# A nanobody against an HPt domain-containing protein

The target is an HPt domain-containing protein from Gammaproteobacteria.

Target sequence: MRTFDLTAALGDRANQPEISRLLVAQLMTSNNEDTRKLRRAQEREQTQELNELAHRLAGMASLIHAHAVERACHQLEIACGESSVRKLADAVDDLVTALGELQCELHDWMTMTAPQGTAKS

Starting nanobody, numbered sequentially along the chain: QVQLVESGGGLAKPGGSLRLSCVATGTILNFNFMGWYRQAPGKDRELVAEISRGGRTSYADSVKGRFTISRDDAKNAVYLQMSDLKSEDTAVYYCNIYDKPPGGTSKDATDYWGQGTRVTVSS

This is the structural model for those sequences.
Amino acid sequence: MRTFDLTAALGDRANQPEISRLLVAQLMTSNNEDTRKLRRAQEREQTQELNELAHRLAGMASLIHAHAVERACHQLEIACGESSVRKLADAVDDLVTALGELQCELHDWMTMTAPQGTAKS
Amino acid sequence: QVQLVESGGGLAKPGGSLRLSCVATGTILNFNFMGWYRQAPGKDRELVAEISRGGRTSYADSVKGRFTISRDDAKNAVYLQMSDLKSEDTAVYYCNIYDKPPGGTSKDATDYWGQGTRVTVSS
């Protein structure tokens, strides 16, 4: 069972595998870049940047019903508004983990739906 | 095992100062956060101050400007300098160490607690 839903983002176009694979490829690229941005902003103690990244990622997660990522984004937004350095660090780590789990599922989806490749484990 | 040994508590007059110390012992001392909590009679334990490995701090609003947390990683120690003490600061103060494995989440973390040191600020 997937933890995302492409129909929510694409509507009727989710029945077109080429369009769905394009979206998933773009999401995987964007999420990898955002993970790097989250870690960089954390290292540099850029709380406003963390908040902006969390807000944008929450929008993406909502569009594809990636609920674990969406919850982690909201927790990071809350932590950015508080003064606890421990809560902020935990929220960033939790979001990065949720994004990593989503990336694994997106990768698996791309492998299982590829016309030229078959994943063998 | 990590063990925490607290010292420095006692009696103070209003406006006075105390310095709390906490030394951690153990074979694995790779702690992300060290902190101080307190519990007054009839109240819940509350965060007083915390400090990250990188030196970032946060404080309860009630102690900002009066208390300063610091850490000395060479000694595996955390300190709380308390100034301008008030009767409301009377509580048992607990040292805390928060250990989260690399790449772990908050659910993988462990809190270690000291036995507590009493601070009394008397009229």
């Amino acid at each position: 069972m997937r933890t995302f839903d492409l129909t929510a983002a694409l509507g009727d176009r989710a029945n077109q595998p080429e369009i769905s694979r394009l979206l998933v490829a773009q999401l995987m690229t964007s999420n990898n870049e955002d993970t790097r941005k989250l870690r960089r902003a954390q290292e540099r103690e850029q709380t406003q940047e963390l908040n902006e990244l969390a807000h944008r990622l929450a929008g993406m997660a909502s569009l594809i019903h990636a609920h674990a990522v969406e919850r982690a984004c909201h927790q990071l937004e809350i932590a950015c508004g508080e003064s606890s350095v421990r809560k902020l660090a935990d929220a960033v780590d939790d979001l990065v983990t949720a994004l990593g789990e989503l990336q694994c599922e997106l990768h698996d989806w791309m492998t299982m739906t590829a016309p030229q490749g078959t994943a063998k484990s | 095992q990590v063990q925490l040994v607290e010292s420095g508590g006692g009696l103070a007059k209003p406006g006075g100062s105390l310095r709390l110390s906490c030394v951690a012992t153990g074979t694995i001392l790779n702690f992300n956060f060290m902190g101080w909590y307190r519990q007054a009679p009839g109240k819940d334990r509350e965060l007083v101050a915390e400090i990250s490995r990188g030196g970032r701090t946060s404080y309860a609003d009630s102690v900002k400007g009066r208390f300063t947390i610091s850490r000395d990683d060479a000694k595996n120690a955390v300190y709380l300098q308390m100034s301008d003490l008030k009767s409301e600061d009377t509580a048992v103060y607990y040292c805390n160490i928060y250990d989260k494995p690399p790449g772990g989440t908050s659910k993988d973390a462990t809190d270690y607690w000291g036995q507590g040191t009493r601070v009394t600020v008397s009229s």

Every structure and every shift in binding described here comes from computation, and none has been measured.

## Step 1

Q: What does E50L+S106H, spanning CDR2 and CDR3, do to the starting design?

A: It scores about level, so the start remains the parent sequence, the best design so far. The binder's E50 hydrogen-bonds to target S84 and the backbone of V85 and R86, while its S106 hydrogen-bonds to target D94 and rests against D90.

The variant binds in a different predicted pose, with L50 against target H74. H106 keeps a backbone hydrogen bond to D94, lies against T97 and A98, and hydrogen-bonds to E101. Because the pose has moved, the tie says little about either change in the original arrangement.

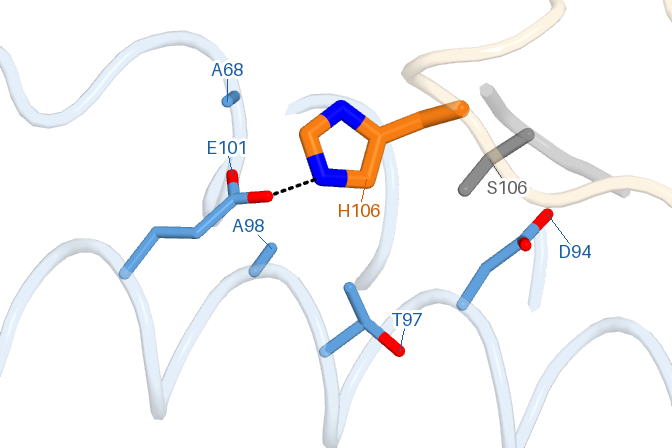
S106H near target D94, T97, A98 and E101, with the old binder laid onto the new pose, the old side chain gray, the new one orange and target residues blue. Each close-up shows one of several predicted models, with close polar atoms joined by dashes; only those that persist from model to model count as bonds in the text.

## Step 2

Q: How does S58D+K100L fare?

A: It scores far below the parent sequence and is dropped. The binder's S58, in CDR2, hydrogen-bonds to the backbone of target S83 and V85, and K100, in CDR3, forms salt bridges with target D90 and D93. The variant has no reliable pose. Adding an acid and removing a base could both hurt against this largely acidic surface, but the pair cannot separate the two effects.

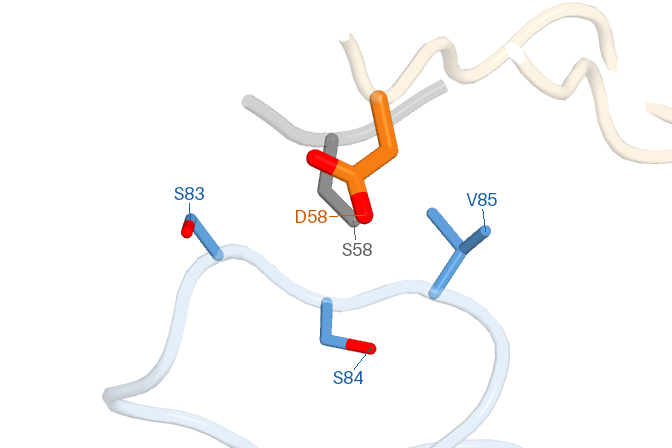
S58D with target S83, S84 and V85.

## Step 3

Q: What follows from N96Y, at the base of CDR3?

A: The predicted effect is negative, and N96 stays. The asparagine hydrogen-bonds to target R86, whereas the tyrosine only grazes it. Binder E50 also stops packing against R86, and binder D111 loses its salt bridge to it. The larger ring probably disturbs the way several binder residues hold this one arginine.

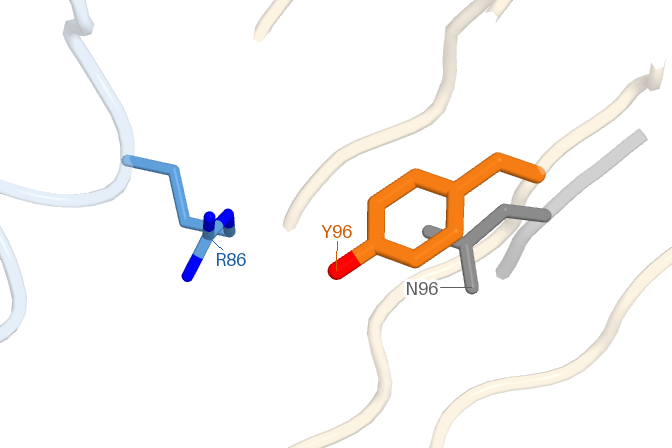
N96Y with target R86.

## Step 4

Q: Where does P102Y+T105H, both in CDR3, leave the design?

A: It outperforms the parent sequence in silico, and both changes are carried forward. Binder position 102 makes no lasting target contact as proline or tyrosine. T105 lies against target T97, while H105 covers both D94 and T97. The broader ring may cover this helix better, though an effect of Y102 on the loop's shape cannot be excluded.

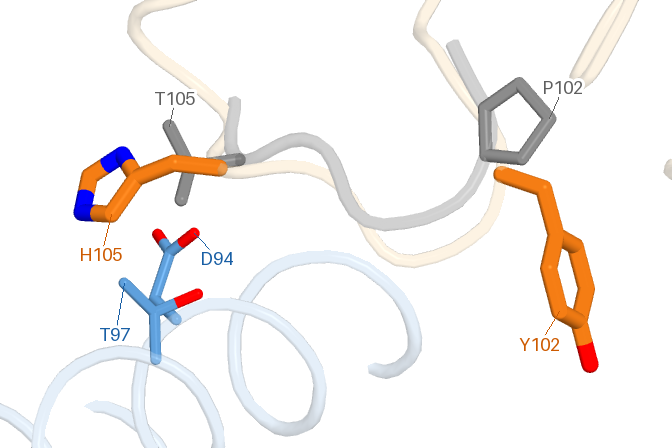
T105H and P102Y with target D94 and T97.

## Step 5

Q: What happens with K100L alone?

A: The predicted effect is strongly negative, so K100 is retained. Leucine cannot form the lysine's salt bridges with target D90 and D93, and no dependable pose emerges. This change is sufficient to do the damage by itself, which suggests that a positive charge between these two acids anchors CDR3.

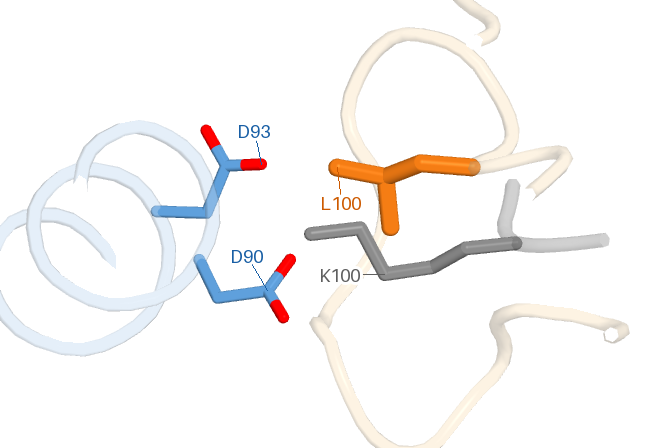
K100L with target D90 and D93.

## Step 6

Q: How does CDR2 respond to E50Q+R56K?

A: The variant falls far below the parent sequence in silico and is set aside. Binder E50 hydrogen-bonds to the target's S84–R86 stretch, and binder R56 forms a salt bridge with target E45. With both changed, the pose becomes uncertain.

Glutamine gives up the charge and replaces an accepting oxygen with a donor, which may suit backbone NH groups poorly. Lysine keeps its charge but has less reach than arginine. Either change could be responsible.

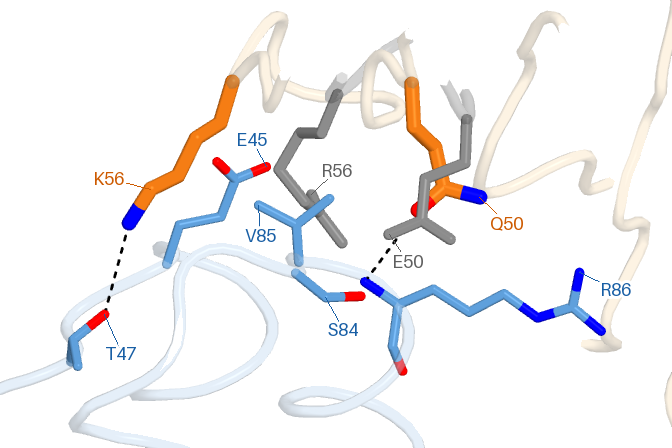
E50Q and R56K with target E45, S84, V85 and R86.

## Step 7

Q: What about R56W on its own?

A: It underperforms in silico and is not kept. Tryptophan still lies against target E45, in a loop, but cannot make the arginine's salt bridge. The cost could come from the lost charge or from fitting a bulky, rigid ring there, and this change does not distinguish them.

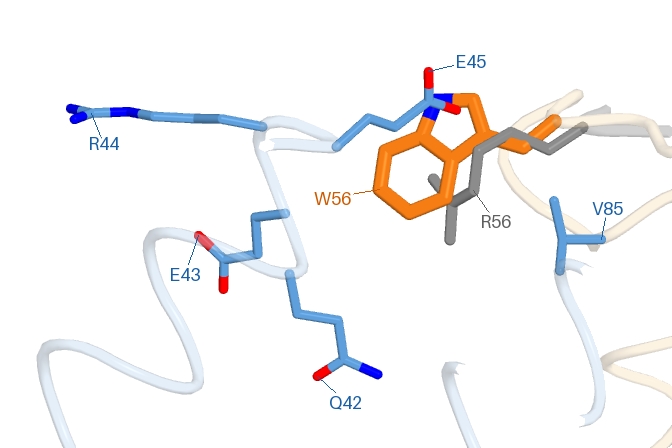
R56W with target Q42, E43, R44, E45 and V85.

## Step 8

Q: What does S58D do by itself?

A: It scores far below the parent sequence, which keeps its serine. The hydrogen bonds from S58 to the backbone of target S83 and V85 give way to simple packing against V85. Binder E50 gains a salt bridge with target R86 but loses its bonds to S84 and the V85 backbone, and binder H105 leaves target T97.

A hydroxyl can both donate and accept hydrogen bonds, while a carboxylate only accepts. That difference, along with a second negative charge near E50, may unsettle the network.

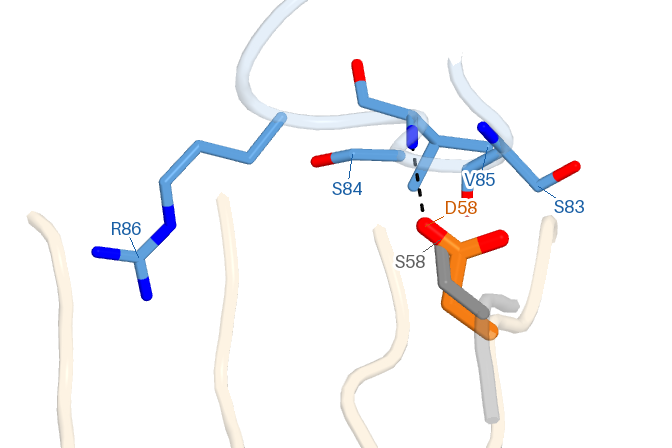
S58D with target S83, S84, V85 and R86.

## Step 9

Q: What comes of placing two threonines in CDR3, G103T+S106T?

A: The predicted effect is large and negative, and neither is adopted. Binder G103 only brushes target R39, D93 and T97, and T103 gains a backbone hydrogen bond to R39. However, T106 loses both of the serine's hydrogen bonds to target D94, and H105 also comes away from D94. Branched side chains may keep the loop from settling onto the helix, though the blame cannot be divided.

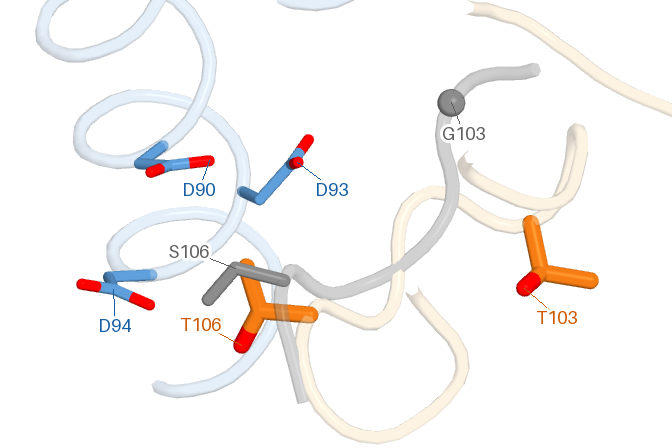
S106T and G103T near target D90, D93 and D94, with the old binder laid onto the new pose.

## Step 10

Q: What if the only change is S106A?

A: The variant underperforms by a wide margin in silico, so S106 stays. Alanine removes just the hydroxyl, yet both hydrogen bonds to target D94 vanish, including the one from the binder's backbone, and contact with D90 fades. Binder H105 loses D94 and S58 loses its bond to the V85 backbone, while framework Y37 gains one to target R86. The hydroxyl appears to help position the surrounding loop.

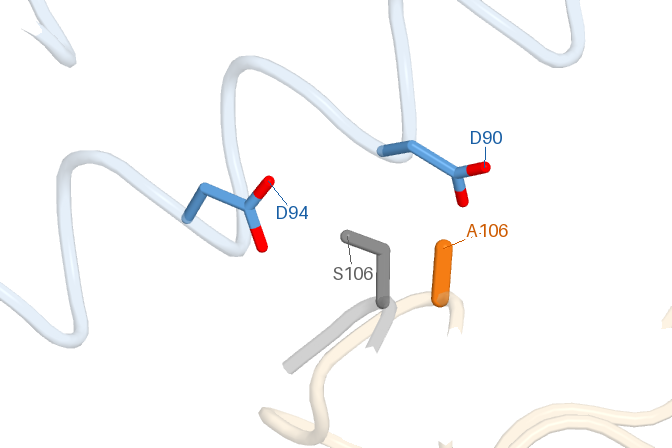
S106A with target D90 and D94.

## Step 11

Q: How does E50D+H105Y compare?

A: It scores below the parent sequence and is discarded. The shorter D50 keeps the hydrogen bonds to target S84, V85 and R86, with its packing shifted from R86 to S84. Y105 still covers target D94 and T97 and adds a hydrogen bond to E101. Binder L47 and S58 gain packing against target S84 and S83, respectively. These contacts do not explain the decline, and neither change is isolated.

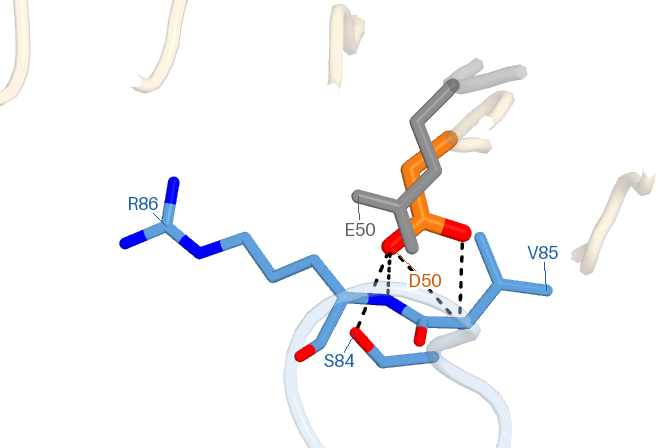
E50D with target S84, V85 and R86.

## Step 12

Q: What does one methyl group in CDR3, G104A, do?

A: The predicted effect is positive, and A104 joins the parent sequence. Both glycine and alanine make only marginal contact with target D93 and D94, so contacts do not account for the gain. Alanine allows fewer backbone conformations and might steady the loop.

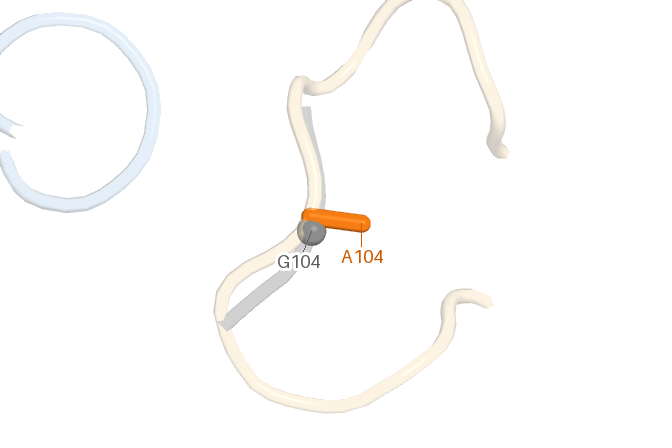
G104A, with no target residue close enough to be drawn.

## Step 13

Q: What is the result of S58A+G103V?

A: It scores far below the parent sequence, and both changes are rejected. The pose can no longer be placed reliably. Alanine lacks the hydroxyl with which binder S58 can bond to the backbone of target V85. Valine adds a branched side chain where binder G103 skims target R39, D93 and T97. Lost bonding and a constrained loop are both plausible causes.

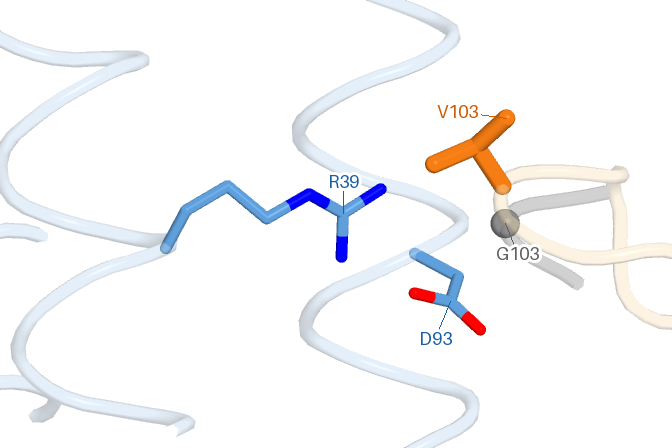
G103V with target R39 and D93.

## Step 14

Q: How does S106Y turn out?

A: It underperforms heavily in silico and is not retained. Binder S106 sits against target D90 and bonds to D94, whereas the tyrosine variant has no trustworthy pose. Like threonine, tyrosine has a hydroxyl, so possessing one is apparently not enough. In this pose, the site seems to need serine's small size as well.

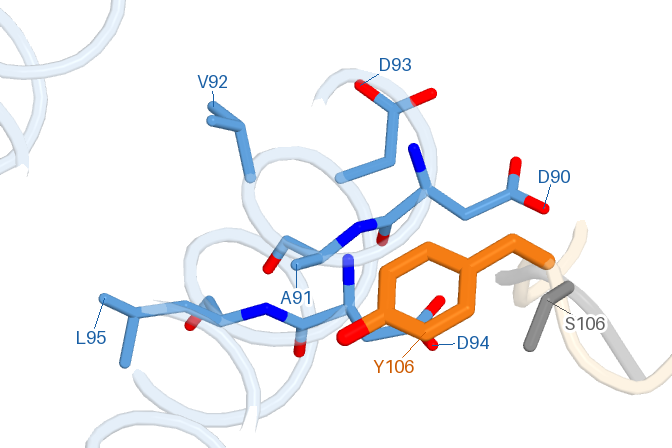
S106Y beside target D90 through L95, with the variant laid onto the earlier design's pose.

## Step 15

Q: What does K107R, in CDR3, do?

A: It scores above the parent sequence and is carried forward. The lysine has no persistent target contact, but the arginine forms a salt bridge with target E101. Its longer reach and broad guanidinium group probably let it engage an acid farther along the helix that bears D90, D93 and D94.

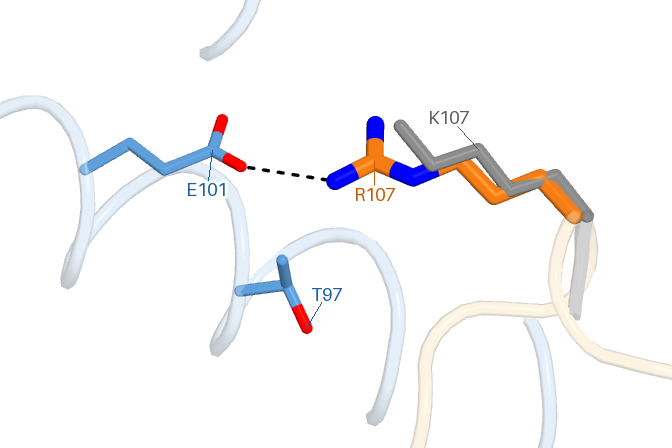
K107R with target T97 and E101.

## Step 16

Q: What happens with R56L?

A: The predicted effect is neutral, and the parent sequence stands. In this parent, binder R56 rests against target E45 without the earlier salt bridge. Leucine keeps that contact and adds target V85. The charge therefore looks dispensable here, which makes bulk or shape a plausible reason for the tryptophan result, although that came from an earlier parent.

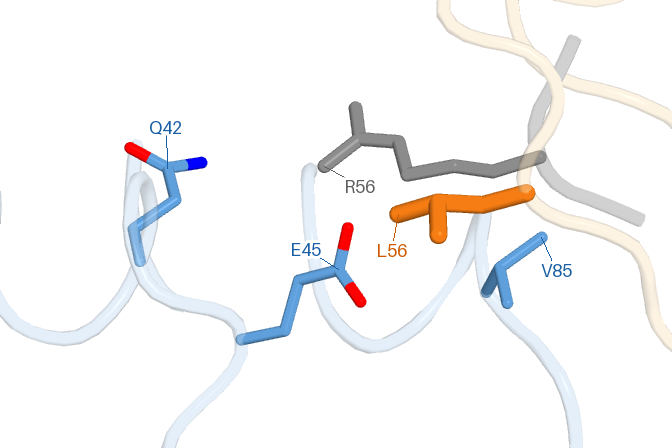
R56L with target Q42, E45 and V85.

## What the target wants

The best design carries P102Y+G104A+T105H+K107R. It scores far above the starting nanobody, and its interface is predicted with confidence.

Final sequence: QVQLVESGGGLAKPGGSLRLSCVATGTILNFNFMGWYRQAPGKDRELVAEISRGGRTSYADSVKGRFTISRDDAKNAVYLQMSDLKSEDTAVYYCNIYDKPYGAHSRDATDYWGQGTRVTVSS

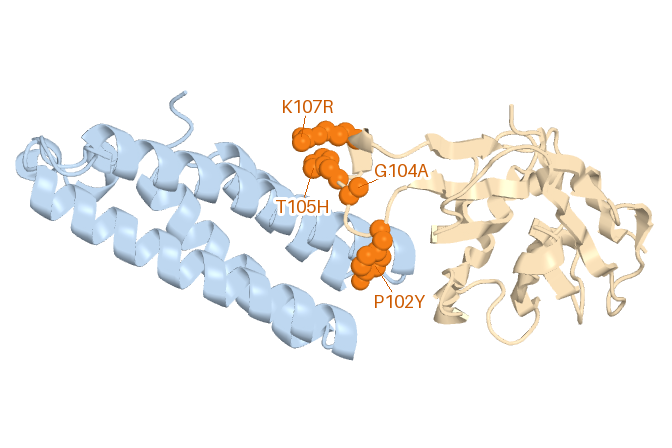
The final complex, with the target pale blue, the binder pale orange and the side chains that differ from the start as orange spheres.

Along the target's acidic helix, the predictions favor well-placed positive charges on the binder: K100 for D90 and D93, and R107 for E101. They also favor a small hydroxyl at binder 106 for D94. H105 covers target D94 and T97, though its benefit is seen only together with Y102, and A104 helps without a clear new contact.

At target S84–R86, the predictions favor keeping the binder's acidic E50 and small, polar S58. Target R86 is also held by binder N96 and D111, with the rings of F33 and Y98 against it, although only N96 among these four is tested. Binder 56 accepts arginine or leucine.

The changes that the predictions disfavor on their own are leucine at binder 100, aspartate at 58, alanine or tyrosine at 106, tyrosine at 96 and tryptophan at 56. Branched residues at 103 and substitutions at 50 call for caution, but they appear only alongside other changes.